Target, an HPr family phosphocarrier protein from Collinsella: MIEFSHVISDAEGLHARPVALVASAVHPWESSVTVTCRGASTSARDLMGLMGLCARRGDELAVRVEGPDEEACAAALREVFTF

Starting binder: SEAELKLLGEVVLEQVPSFLAKYRATMSSGASGAAVAKAKADLEIIKKAVREIKDDVGENPSLDEALRLLAQQ

Structure prediction before any mutation:
Amino acid sequence: MIEFSHVISDAEGLHARPVALVASAVHPWESSVTVTCRGASTSARDLMGLMGLCARRGDELAVRVEGPDEEACAAALREVFTF
Amino acid sequence: SEAELKLLGEVVLEQVPSFLAKYRATMSSGASGAAVAKAKADLEIIKKAVREIKDDVGENPSLDEALRLLAQQ
């Protein structure tokens, strides 16, 4: 199990483009990836779920990666959490 | 990269059929007025989201197909 966090700096928050980038980064891996913001959680594979977090600039996203390929998956995810 | 943008469009398009299946089921099931209103609002949200992604990434056949499918509702 690997966890990391990211504080959003993008003025538009977790909008459609970063949501799509996160979902596509998770796509080739088998690990479950859970994103939590302000106590609400969703799968990183779920585009509508990520949008529904309504995360804004300054919010902290907690990312939990768990599975057989969790190390490679988490490394790939860190590359796209730049918003 | 071009490969990353291609995958992004494919991932977005992949979620459209299941969303539309849920949308159509809501519209045909005698759901509450609140559930219908939410389903219609969600459709408009995903249409706008896909258009914003396409505006950012440019030409992408998968995003074009996603928009086409969503517009048919």

The site on the target is largely helical and hydrophobic. One stretch supplies Ala16, Arg17, Ala20, Leu21, Ala23, Ser24 and His27, and another runs from a loop at Arg45 into Leu47, Met48 and Met51. The binder meets this surface with its first two helices.

Every structure and effect described here comes from computational modelling of the interface, not from measurement. Each round alters the reference, the best design so far, and is compared with it.

## Round 1: position 7

Swapping leucine 7 to glutamine in the binder's first helix is expected to hurt. Leu7 rests against the target's Ser24 and His27, whereas the Gln7 design cannot be placed reliably on the target. Losing nonpolar contact is a plausible cause, and Leu7 stays.

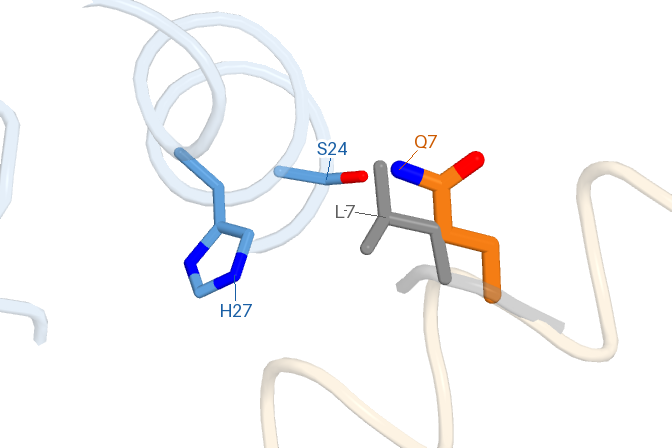
Leucine 7 to glutamine beside target Ser24 and His27, with the old side chain gray, the new one orange and target residues blue. Here and below, any dashes link polar atoms that lie close in one sampled model; some don't hold up in repeat predictions, and the text doesn't count them.

## Round 2: position 14

Changing glutamate 14 to serine leaves computed binding about level. The shorter side chain gives up a hydrogen bond from the first helix to target His27, and binder Ala49 loses touch with target Met51. The hydrogen bond seems dispensable, but the reference is unchanged.

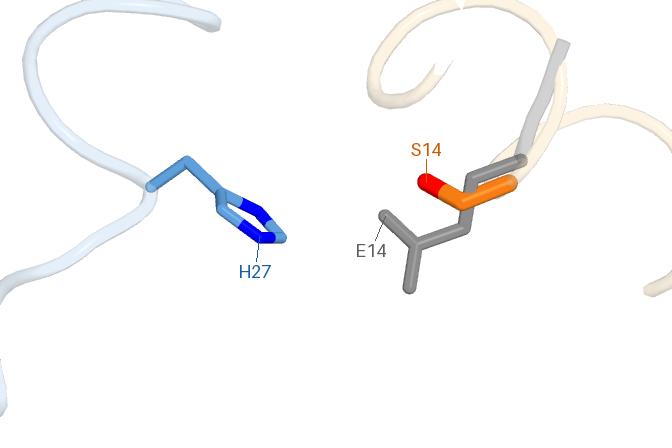
Glutamate 14 to serine, with target His27.

## Round 3: positions 15 and 49

Together, glutamine 15 to threonine and alanine 49 to valine badly underperform in silico. In the reference, Gln15 hydrogen-bonds to the target backbone at Arg45 and Leu47, while Ala49, on the second helix, touches target Met51. The variant has no dependable bound arrangement, and the two effects cannot be separated. Both swaps are dropped.

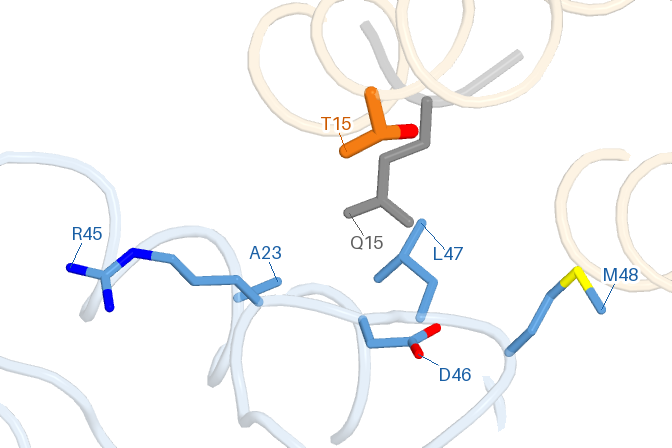
Glutamine 15 to threonine, near target Arg45, Asp46 and Leu47.

## Round 4: positions 15 and 46

With glutamine 15 to asparagine and isoleucine 46 to leucine, computed binding goes up sharply. Asn15 keeps the hydrogen bonds to the backbone of target Arg45 and Leu47 and still lies against Leu47. On the second helix, Leu46 touches target Met48 as isoleucine did, and binder Phe19 now joins it.

A shorter amide has less flexibility to lose on binding, and leucine generally suits a helix better than isoleucine. Either could contribute, but neither is tested alone. The pair becomes the reference.

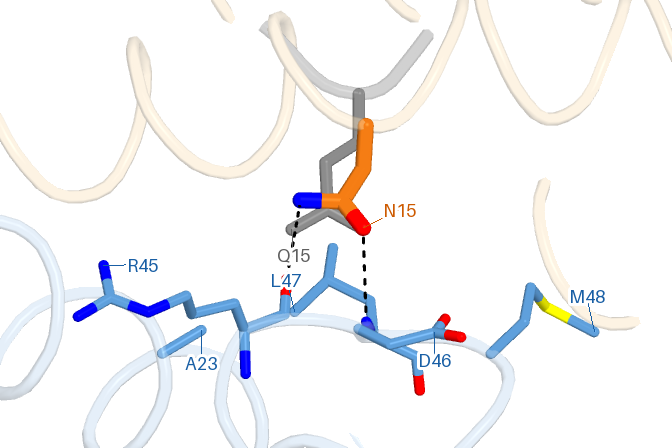
Glutamine 15 to asparagine, near target Arg45, Leu47 and Met48.

## Round 5: position 8

Leucine 8 to tyrosine, in the first helix, is predicted to diminish binding. Leu8 covers target Ala20 and Leu21; tyrosine keeps Leu21 but trades Ala20 for Ser24, while binder Glu52 gains contact with target Ala16. The flat ring may fit over Ala20 less well than an aliphatic chain, and it is not kept.

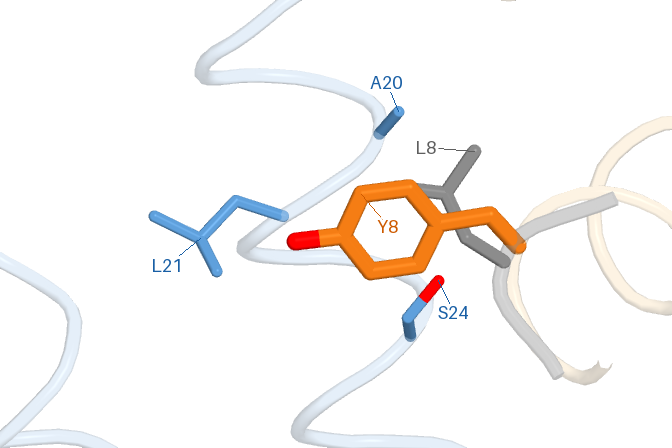
Leucine 8 to tyrosine, with target Ala20, Leu21 and Ser24.

## Round 6: position 53

Computed binding goes down steeply on changing isoleucine 53 to phenylalanine. Both side chains reach from the second helix to target Ala16 and Ala20, so the contacts alone do not explain the drop. Perhaps the ring is too bulky for a close approach to these alanines. Ile53 remains.

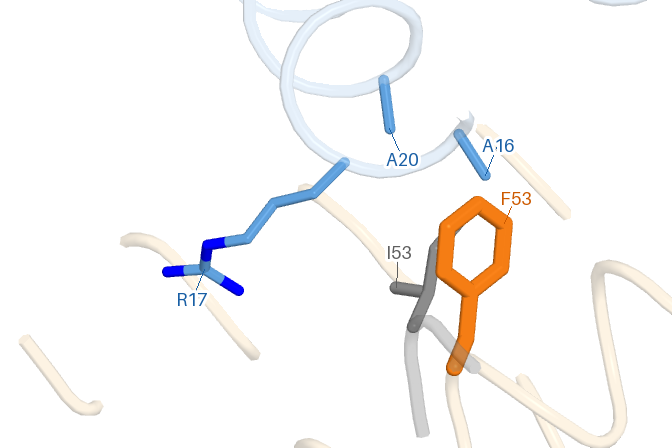
Isoleucine 53 to phenylalanine, facing target Ala16, Arg17 and Ala20.

## Round 7: position 8

Swapping leucine 8 to methionine is expected to help. The target partners are still Ala20 and Leu21, so any advantage presumably lies in the fit: methionine is hydrophobic but unbranched, and can bend to follow a surface. Met8 enters the reference.

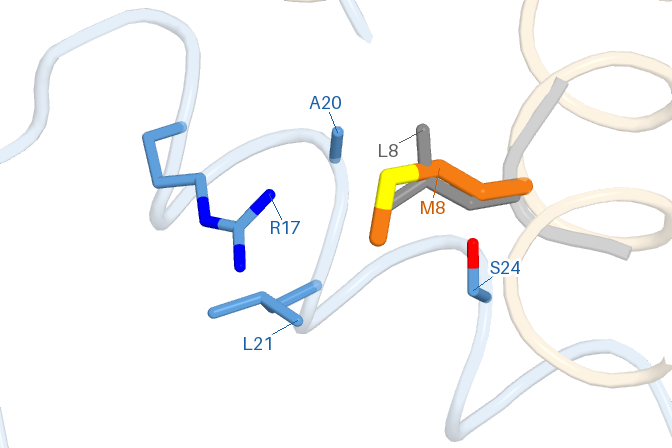
Leucine 8 to methionine, among target Arg17, Ala20, Leu21 and Ser24.

## Round 8: position 8

Methionine 8 to phenylalanine underperforms in silico by a wide margin. The ring keeps target Ala20 and Leu21 and adds Ser24, but binder Ile45 comes away from target Met48. Both aromatics tried here fare poorly, suggesting that rigid bulk disturbs how the binder sits. Met8 is retained.

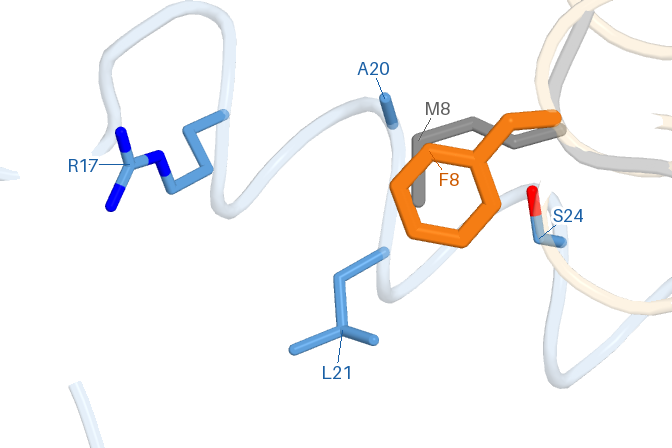
Methionine 8 to phenylalanine, among target Arg17, Ala20, Leu21 and Ser24.

## Round 9: position 49

Changing alanine 49 to asparagine is predicted to diminish binding greatly. Asn49 reaches target Ala16 as well as Met51, while binder Ile45 loses its contact with target Met48. A larger, polar group in this nonpolar spot may wedge the surfaces apart, and the swap is discarded.

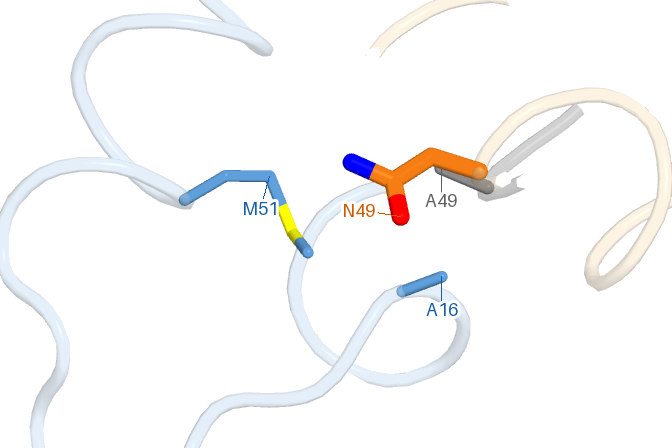
Alanine 49 to asparagine, with target Ala16 and Met51.

## Round 10: positions 11 and 52

The combination of valine 11 to glutamine and glutamate 52 to threonine is expected to hurt severely. Val11 on the first helix nestles against target Ala23, Ser24 and His27, whereas Glu52 on the second only grazes target Ala16. The variant's position on the target is too uncertain to read contacts from. Losing the well-seated valine is the likelier cause, though this is not isolated. Neither swap is kept.

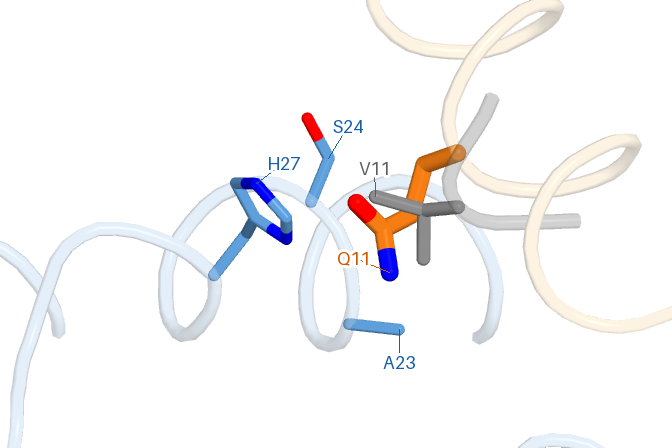
Valine 11 to glutamine, facing target Ala23, Ser24 and His27.

## Round 11: position 17

Proline 17 to lysine is predicted to boost binding. Neither residue makes lasting contact with the target. Elsewhere, binder Glu14 loses its hydrogen bond to target His27 and binder Phe19 leaves target Met48, so the contacts do not account for the gain. Proline interrupts helical backbone hydrogen bonding, and replacing it may steady the first helix. Lys17 is carried forward.

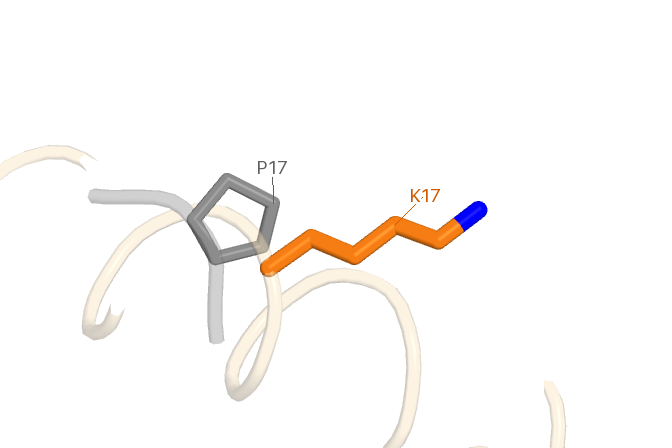
Proline 17 to lysine, with no target residue near enough to show.

## Round 12: position 52

Swapping glutamate 52 to arginine makes little difference in silico. Arg52 keeps the contact with target Ala16 and adds a salt bridge to target Glu12. Surface charge pairs compete with water, which may be why this one brings no clear benefit. The reference keeps Glu52.

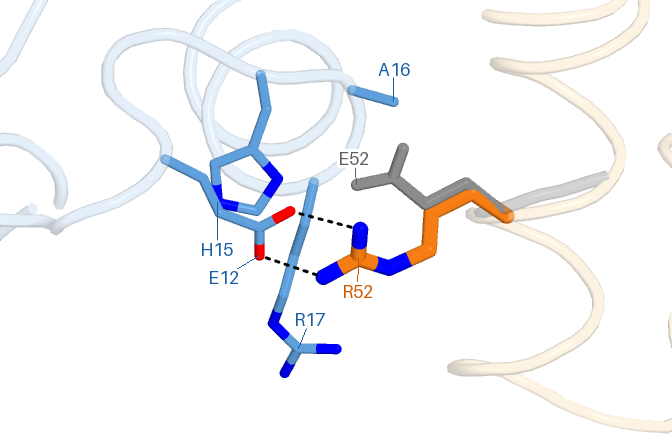
Glutamate 52 to arginine, with target Glu12, His15, Ala16 and Arg17.

## Round 13: position 46

Computed binding holds roughly steady with leucine 46 to phenylalanine. The ring retains target Met48 and extends to target Leu47. There appears to be room for a larger hydrophobic group here but little reward, so Leu46 stays.

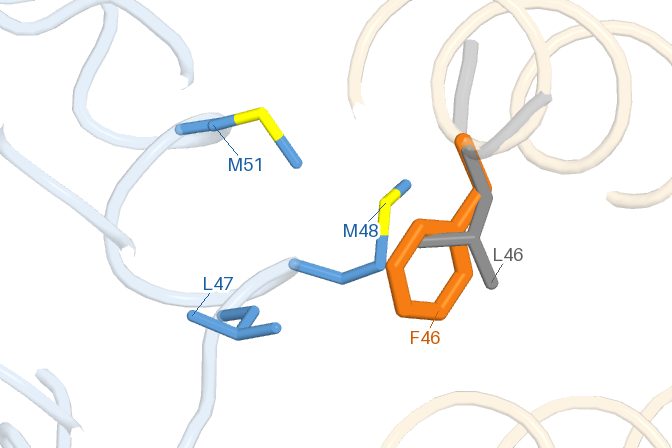
Leucine 46 to phenylalanine, beside target Leu47, Met48 and Met51.

## Round 14: position 46

Leucine 46 to tyrosine is expected to hurt. Like leucine, Tyr46 leans on target Met48. Since phenylalanine is tolerated, the likely liability is the hydroxyl, a polar group that gains no hydrogen bond to this greasy patch. The swap is set aside.

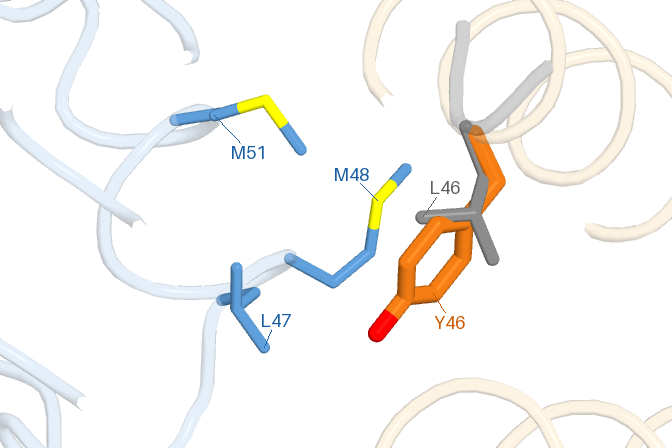
Leucine 46 to tyrosine, beside target Leu47, Met48 and Met51.

## Round 15: position 49

On changing alanine 49 to isoleucine, computed binding goes down a long way. Target Met51 remains the partner. With polar asparagine and nonpolar isoleucine both costly, size looks like the limit, which would also fit the valine variant of round 3. Ala49 is retained.

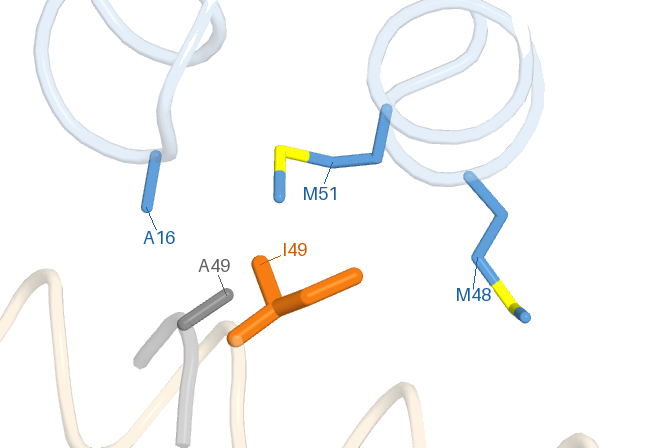
Alanine 49 to isoleucine, with target Ala16, Met48 and Met51.

## Round 16: positions 53 and 55

Made together, isoleucine 53 to valine and aspartate 55 to glutamate leave predicted binding much the same. Val53 still touches target Ala16 and Ala20, and neither acid at position 55, also on the second helix, consistently meets the target. A slightly smaller residue at 53 seems acceptable, at least in this pairing. The reference stands.

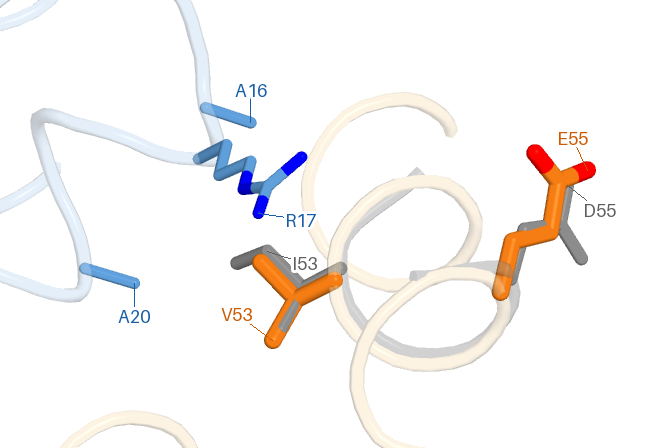
Isoleucine 53 to valine and aspartate 55 to glutamate, with target Ala16, Arg17 and Ala20.

## The resulting design

The best design overall is the reference from round 11: SEAELKLMGEVVLENVKSFLAKYRATMSSGASGAAVAKAKADLEILKKAVREIKDDVGENPSLDEALRLLAQQ

It carries leucine 8 to methionine, glutamine 15 to asparagine, proline 17 to lysine and isoleucine 46 to leucine. It far outperforms the starting binder in silico, and its interface is modelled with confidence.

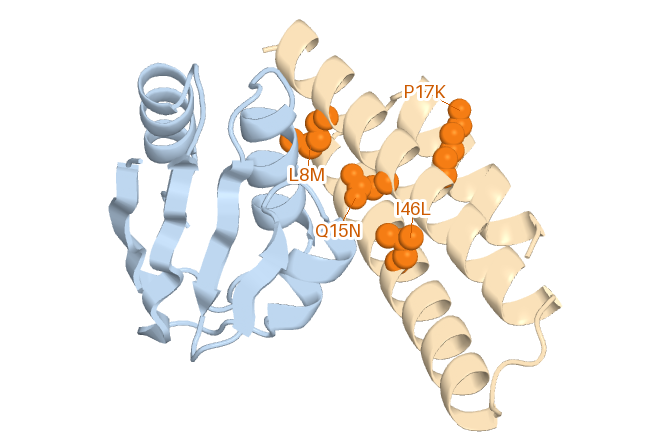
The final complex, with the target pale blue, the binder pale orange and side chains that differ from the start as orange spheres.

## What the target wants

The predictions favor a close-fitting aliphatic face with a polar anchor. On the binder's first helix, that means leucine at 7 against target His27, flexible methionine at 8 over Ala20 and Leu21, valine at 11 against Ala23, Ser24 and His27, and valine at 12 on Leu47. The anchor is an amide at 15 that hydrogen-bonds to the target backbone at Arg45 and Leu47, with asparagine favored when paired with binder Leu46. At 17, away from the target, lysine is preferred to proline.

On the second helix, the predictions favor leucine or phenylalanine at 46 against target Met48, a small alanine at 49 against Met51, and isoleucine, or probably valine, at 53 over Ala16 and Ala20. Binder Asp42 and Ile45 also touch target Met48, and binder Asp56 forms a salt bridge with target Arg17, though these positions, like 12, are never varied.

The things to avoid are aromatic rings at 8 and 53, larger side chains at 49, tyrosine at 46, and glutamine at 7 and possibly 11. A hydrogen bond from position 14 or a salt bridge from 52 appears optional, and touching more target residues does not by itself raise computed binding.